Engineer: The target is acyl carrier protein: MSTIEERVKKIIIEQLGVKEDEVKPEASFVEDLGADSLDTVELVMALEEEFDTEIPDEEAEKITTVQSAIDYIQNNQ

The starting nanobody is: EVQLVESGGGLVQPGGSLRLSCAASGFTFSDYFMSWVRQAPGKGLEWIGRILRRGRASYNPSLKSLVTISRDNSKNTLYLQMNSLRAEDTATYYCAREIFDFEYYHFAMDIWGQGTTVTVSS

The predicted pose of the binder on its target:
Amino acid sequence: MSTIEERVKKIIIEQLGVKEDEVKPEASFVEDLGADSLDTVELVMALEEEFDTEIPDEEAEKITTVQSAIDYIQNNQ
Amino acid sequence: EVQLVESGGGLVQPGGSLRLSCAASGFTFSDYFMSWVRQAPGKGLEWIGRILRRGRASYNPSLKSLVTISRDNSKNTLYLQMNSLRAEDTATYYCAREIFDFEYYHFAMDIWGQGTTVTVSS
Repeated sequence: MSTIEERVKKIIIEQLGVKEDEVKPEASFVEDLGADSLDTVELVMALEEEFDTEIPDEEAEKITTVQSAIDYIQNNQ
Repeated sequence: EVQLVESGGGLVQPGGSLRLSCAASGFTFSDYFMSWVRQAPGKGLEWIGRILRRGRASYNPSLKSLVTISRDNSKNTLYLQMNSLRAEDTATYYCAREIFDFEYYHFAMDIWGQGTTVTVSS
């Protein structure tokens, strides 16, 4: 059984092509994990599909770090 | 010149399947999101779905079970697979290049093909 944190981290690894040990809570997708701006759009869409949810544009703009993605999903289940 | 050219349309019987192609030229296809849209005779545009640069697709919920979007970046080609076709799927099918507008945080379609017509009829 995978936790929300584990599932979110797996998506980040898959979408950004990064290693598990790089996916730290404070890591920024763009600044630390090598994402471009479209990668962040793709990441949000992958999260919506995995968790069968819709992320409003205002909230999607705030999902910039590993922890922020985990927090959003945990608070909006 | 930036171009999108759809092909593969035609007459198909109800219950049949058809795969449409969209050949892209004049731009770096692998850098763009792409979409399919259709327009039935006398109707407005109906969005079918979008495909991201690495192949993840999202769909209009009402069409999700009927269609599959794929792309081959090495061939600069977008595909739409349609199954279990019905008369109501008769339409002109367009591919479009999408851009993401970070100012308004939404997708926009800036380049369209001329369309290919699919007729589903006995």

Analyst: All structures and binding outcomes here are computed predictions, not experimental measurements.

Engineer: Numbering sequentially along each chain, can the binder change S58M, in CDR2, be regarded as beneficial?

Analyst: Yes, it is predicted to be beneficial. Serine only grazes the target's M45, whereas the longer methionine lies against both M45 and E49, probably burying more of that helix surface. The binder's R53 also gains packing and a backbone hydrogen bond with target E42, and its R56 gains a salt bridge to target E14, while its Y105 loses contact with target A60 and E61. This variant becomes the parent.

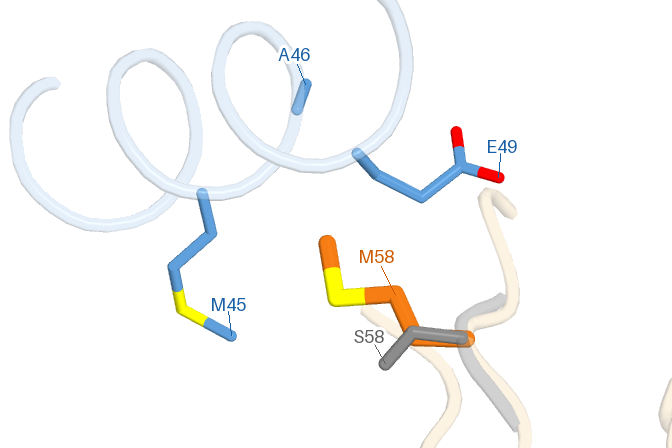
S58M near target M45, A46 and E49, with the old binder laid onto the new pose, the old side chain gray, the new one orange and target residues blue. In every panel, a dashed line is a polar contact in that particular model; the text goes by what most predictions agree on, which may be fewer bonds.

Engineer: Summarise the binding consequence of R54Y, also in CDR2.

Analyst: Reduced predicted binding. In the parent, R54 hydrogen-bonds to the backbone of target Q15, rests against Q15 and L16, and forms a salt bridge with D39. Tyrosine lacks the charge, a plausible cause, but the variant has no reliable pose to inspect.

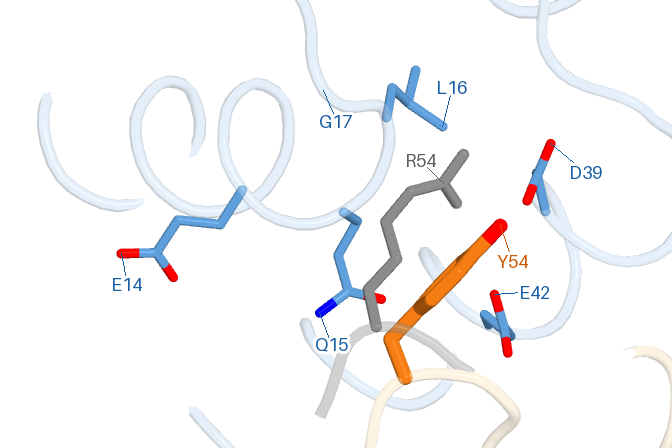
R54Y beside target Q15, L16 and D39.

Engineer: Is the D31Y variant, changed in CDR1, a stronger binder?

Analyst: No, it is predicted to bind about as well. Both side chains merely brush the target's L38, which suggests a peripheral position. The parent stays.

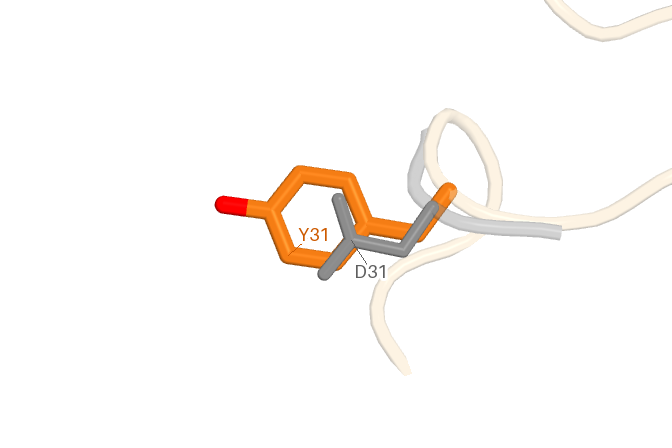
D31Y, with no target residue close enough to be drawn.

Engineer: Can L52Y, in CDR2, be regarded as helpful?

Analyst: No, it is predicted to be detrimental. Leucine sits against the target's E42 and M45, about a helical turn apart. The tyrosine variant cannot be placed with confidence; its ring may be too large for that spot.

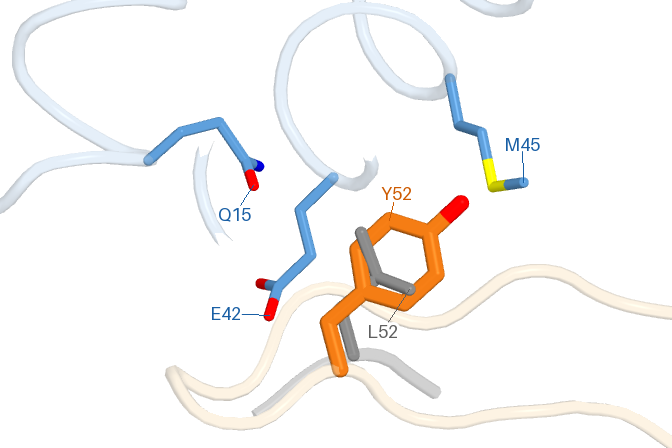
L52Y with target Q15, E42 and M45.

Engineer: What is the consequence of combining L52R and R56I in CDR2?

Analyst: Greatly reduced predicted binding, with no dependable pose. The pair replaces the leucine on target E42 and M45, and an arginine that touches target A46 and forms salt bridges with E14, E49 and E50. This round cannot divide the blame between them.

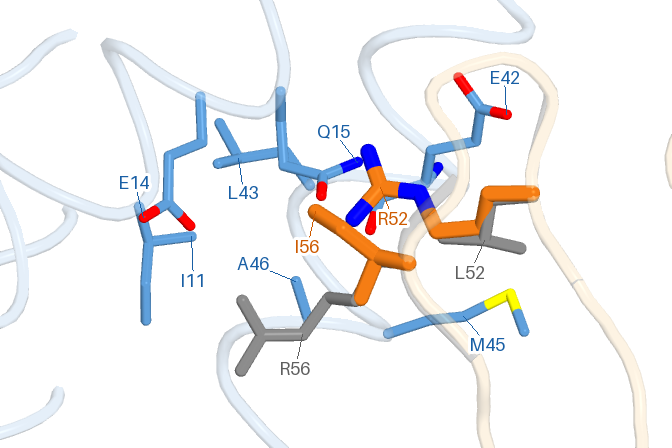
L52R and R56I laid onto the earlier design's pose, near target E14, E42, M45 and A46.

Engineer: Is the R56Y variant a stronger binder?

Analyst: No, its modelled binding is about the same, so it is not kept. Tyrosine gives up the salt bridges but lies against the target's A46 and E49. Packing by the ring may make up for the lost charge pairing.

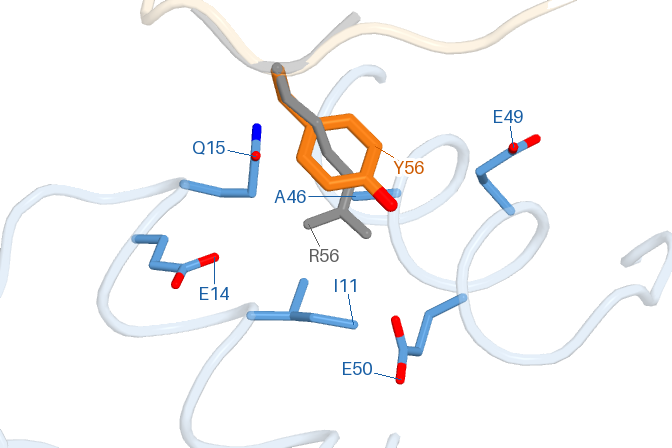
R56Y among target E14, A46, E49 and E50.

Engineer: Does R53K, in CDR2, benefit engagement of the target?

Analyst: No, it is predicted to be highly detrimental. R53 forms salt bridges with the target's loop residue D36 and helical D39 and E42. It also packs against L38 and E42 and has a backbone hydrogen bond with the latter. Lysine keeps the charge yet yields no trustworthy pose, suggesting that this acidic cluster needs arginine's broad guanidinium group, which can engage several carboxylates at once.

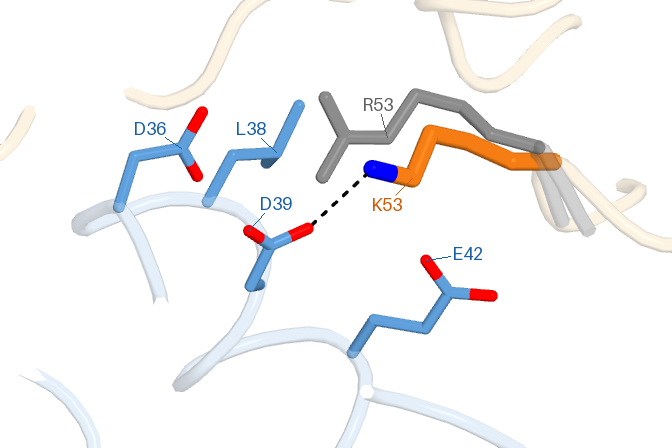
R53K with target D36, L38, D39 and E42.

Engineer: Summarise the effect of R50Q with R54W, both in CDR2.

Analyst: Reduced binding is predicted. Glutamine scarcely reaches the target's M45, which R50 rests against. Tryptophan still touches target Q15 but loses the backbone hydrogen bond, the L16 contact and the D39 salt bridge. The binder's F33 gains contact with target M45, apparently too little to compensate. Either change could be responsible.

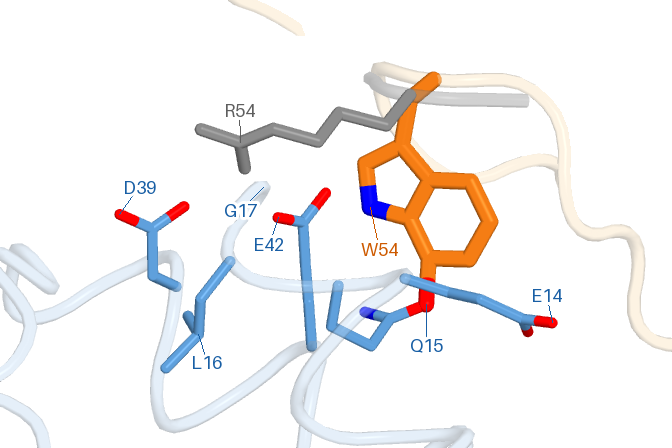
R54W near target Q15, L16 and D39.

Engineer: Does F33K, in CDR1, make a stronger binder?

Analyst: No, a far weaker one in the prediction. Phenylalanine covers the target's L38 and E42. Lysine could in principle pair with that glutamate, but no convincing pose emerges, so nonpolar packing seems more useful here.

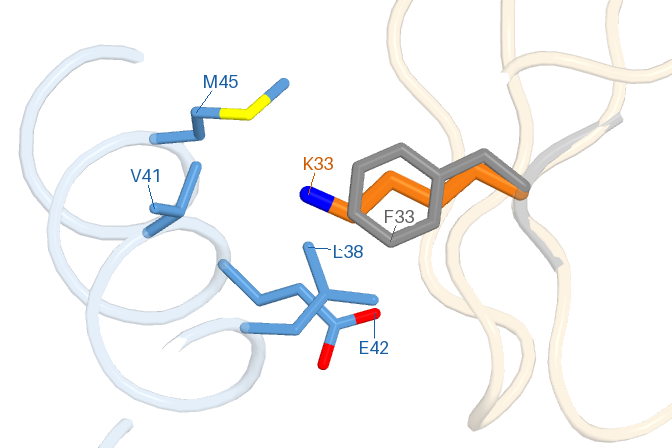
F33K laid onto the earlier design's pose, with target L38, V41, E42 and M45.

Engineer: Can F100Y, in CDR3, be regarded as beneficial?

Analyst: No, it is predicted to be inconsequential. Phenylalanine contacts the target's L38 and V41, and tyrosine retains V41. The added hydroxyl appears tolerated without offering anything, and the parent is unchanged.

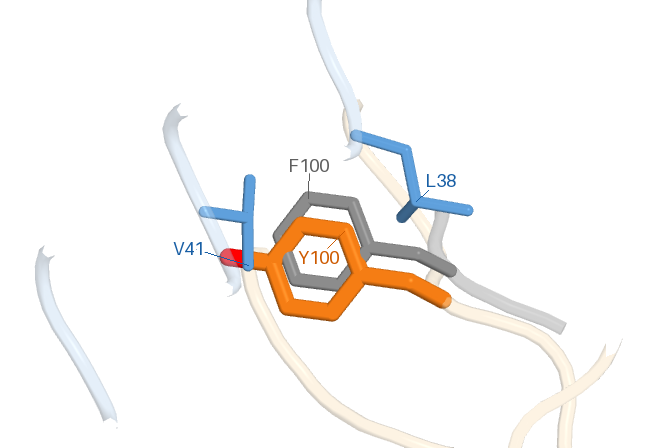
F100Y beside target L38 and V41.

Engineer: What does R54S do to binding?

Analyst: It reduces predicted binding and leaves the pose uncertain. Serine is uncharged and probably too short to reach the target's Q15 backbone or D39. Since tyrosine also falls short, arginine's combination of reach, hydrogen bonding and charge seems to matter more than size alone.

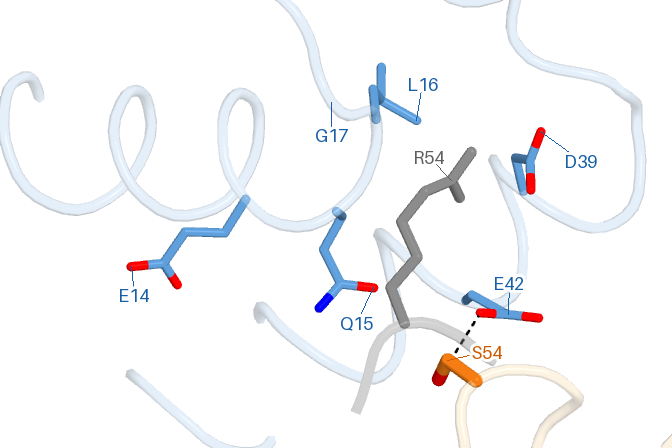
R54S with target Q15, L16 and D39.

Engineer: Is the R53E variant a stronger binder?

Analyst: No, it is expected to be far weaker, and it has no credible pose. Glutamate would bring negative charge to the target's D36, D39 and E42, likely turning attraction into repulsion.

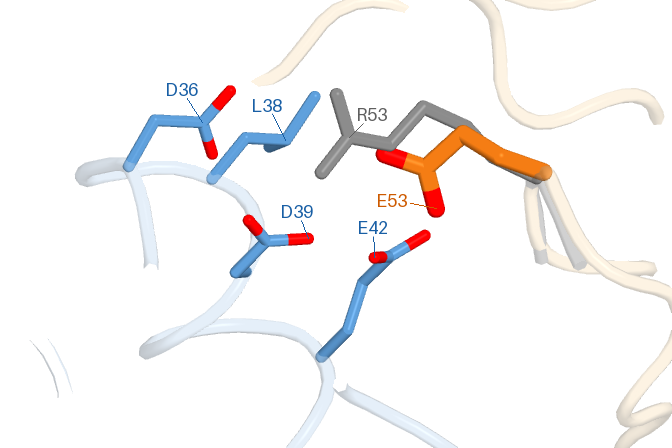
R53E laid onto the earlier design's pose, near target D36, D39 and E42.

Engineer: Is D31Y together with Y105R, in CDR3, beneficial?

Analyst: Yes, the pair is predicted to be beneficial. Where Y105 simply leans on the target's helical D57, arginine forms a salt bridge with it. The binder's Y31 still only skims target L38, and its R50 loses contact with target M45. Because D31Y alone makes little difference, Y105R is the likelier source of the gain. Both changes join S58M in the parent.

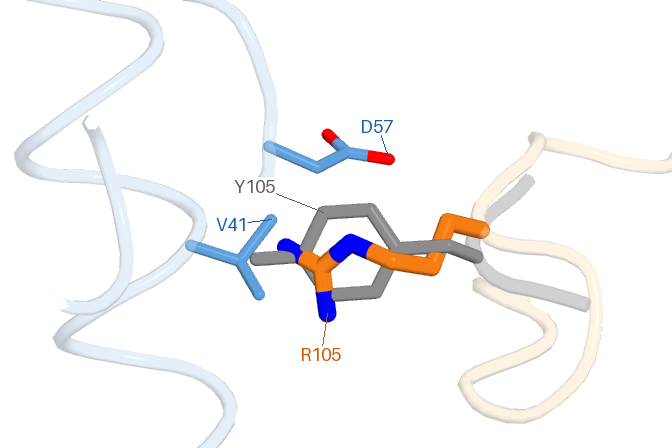
Y105R with target V41 and D57.

Engineer: Summarise the consequence of L52N with R105G.

Analyst: Sharply reduced predicted binding, without a reliable pose. Asparagine puts a polar group where leucine meets target E42 and M45, and glycine removes the side chain that pairs with target D57. Both losses may contribute.

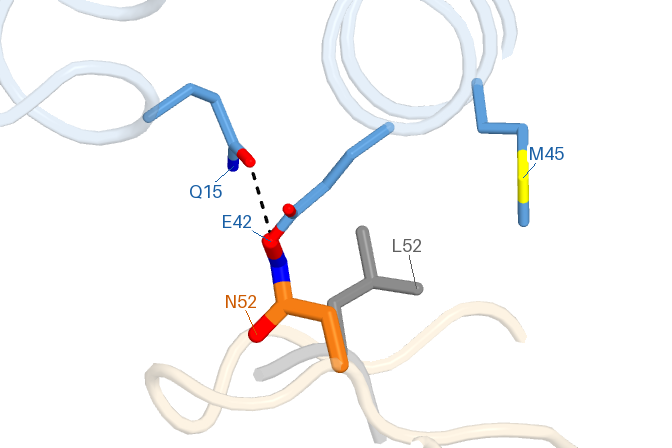
L52N near target Q15, E42 and M45.

Engineer: Does R56I alone give a stronger binder?

Analyst: No, it is modelled as weaker. Isoleucine loses the salt bridges to target E14, E49 and E50 and makes only glancing contact with Q15 and A46. The binder's M58 also comes away from target E49. Unlike tyrosine, this short, branched residue seems unable to replace charge pairing with packing.

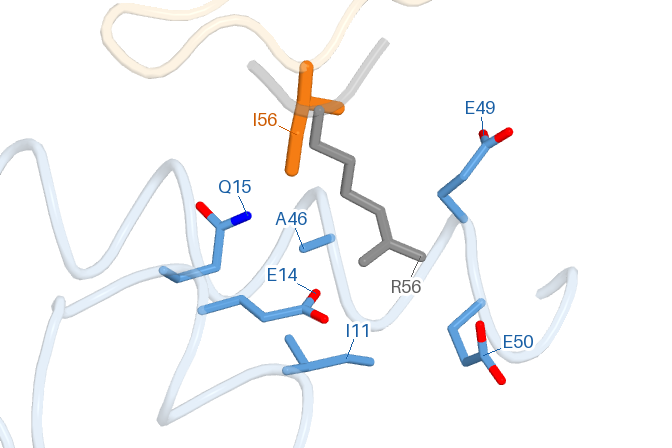
R56I among target E14, Q15, A46, E49 and E50.

Engineer: Can L52I be regarded as beneficial?

Analyst: No, it is predicted to be severely detrimental. Isoleucine matches leucine in size and hydrophobicity but branches closer to the backbone. The fit against target E42 and M45 may therefore depend on exact shape, though the pose is too uncertain to confirm that.

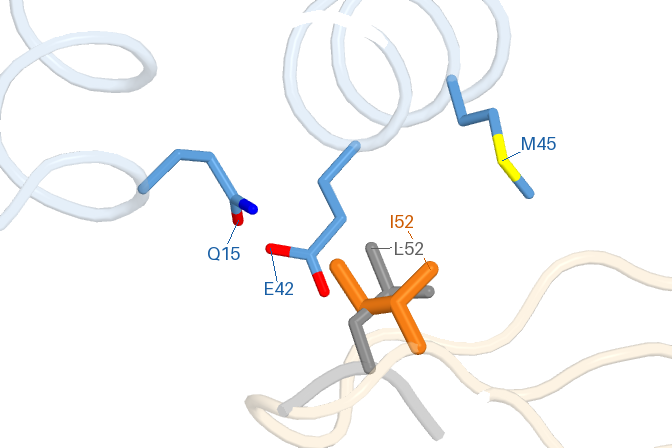
L52I beside target Q15, E42 and M45.

Engineer: What is the binding consequence of F33W with L52H?

Analyst: Greatly reduced binding in the prediction, with no settled pose. Tryptophan adds bulk by target L38 and E42, while histidine brings a polar ring to E42 and M45. Crowding is plausible, but neither change is tested alone.

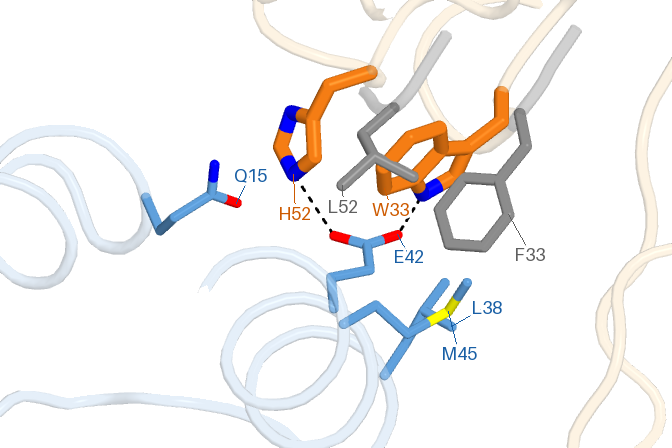
F33W and L52H with target Q15, L38, E42 and M45.

Engineer: Is the F33I variant a stronger binder?

Analyst: Yes, it is predicted to be far stronger, and it becomes the parent. Isoleucine keeps the contact with target E42 and gives up L38. Meanwhile, the binder's R50 regains target M45 and its F107 gains packing against target V41. A smaller nonpolar residue may let its neighbours settle onto the helix, although these modest shifts do not fully explain so large a gain.

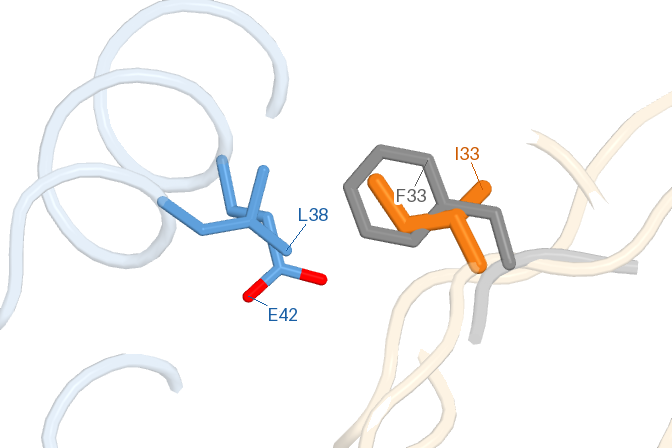
F33I near target L38 and E42.

Engineer: Which design is best overall?

Analyst: The one carrying D31Y, F33I, S58M and Y105R. It has a confidently modelled interface and is predicted to bind far better than the start.

Its sequence is: EVQLVESGGGLVQPGGSLRLSCAASGFTFSYYIMSWVRQAPGKGLEWIGRILRRGRAMYNPSLKSLVTISRDNSKNTLYLQMNSLRAEDTATYYCAREIFDFEYRHFAMDIWGQGTTVTVSS

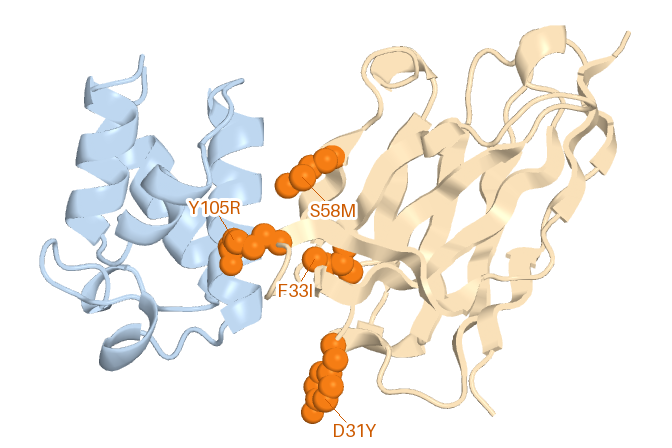
The whole final complex, with the target pale blue, the binder pale orange and side chains that differ from the start as orange spheres.

Engineer: What does this target want from a binder?

Analyst: The predictions favor close packing along the target's helical L38, V41, E42 and M45, with arginines reaching the surrounding acidic residues.

CDR2 carries much of the interface. The favored binder has arginine at 53 for target D36, D39 and E42, arginine at 54 for the target's Q15 backbone, and leucine at 52 against target E42 and M45. Methionine at 58 extends the packing over target M45 and E49, and the binder's R50 also rests on that methionine of the target. Position 56 appears to need reach toward target A46 and E49, which either arginine or tyrosine supplies.

In CDR1, the predictions prefer a compact nonpolar isoleucine at 33, while 31 seems to matter little. In CDR3, F100, F102 and F107 gather around target V41, though only 100 is varied, and it accepts tyrosine. Arginine at 105 appears helpful, with less certainty: it arrives with another change, and its salt bridge to target D57 is not among the final model's main contacts.

The predictions argue against lysine or glutamate at binder position 53, tyrosine or serine at 54, isoleucine at 56, lysine at 33, and replacing leucine at 52. Chemical similarity is no guarantee here, since even R53K and L52I bring large losses in predicted binding.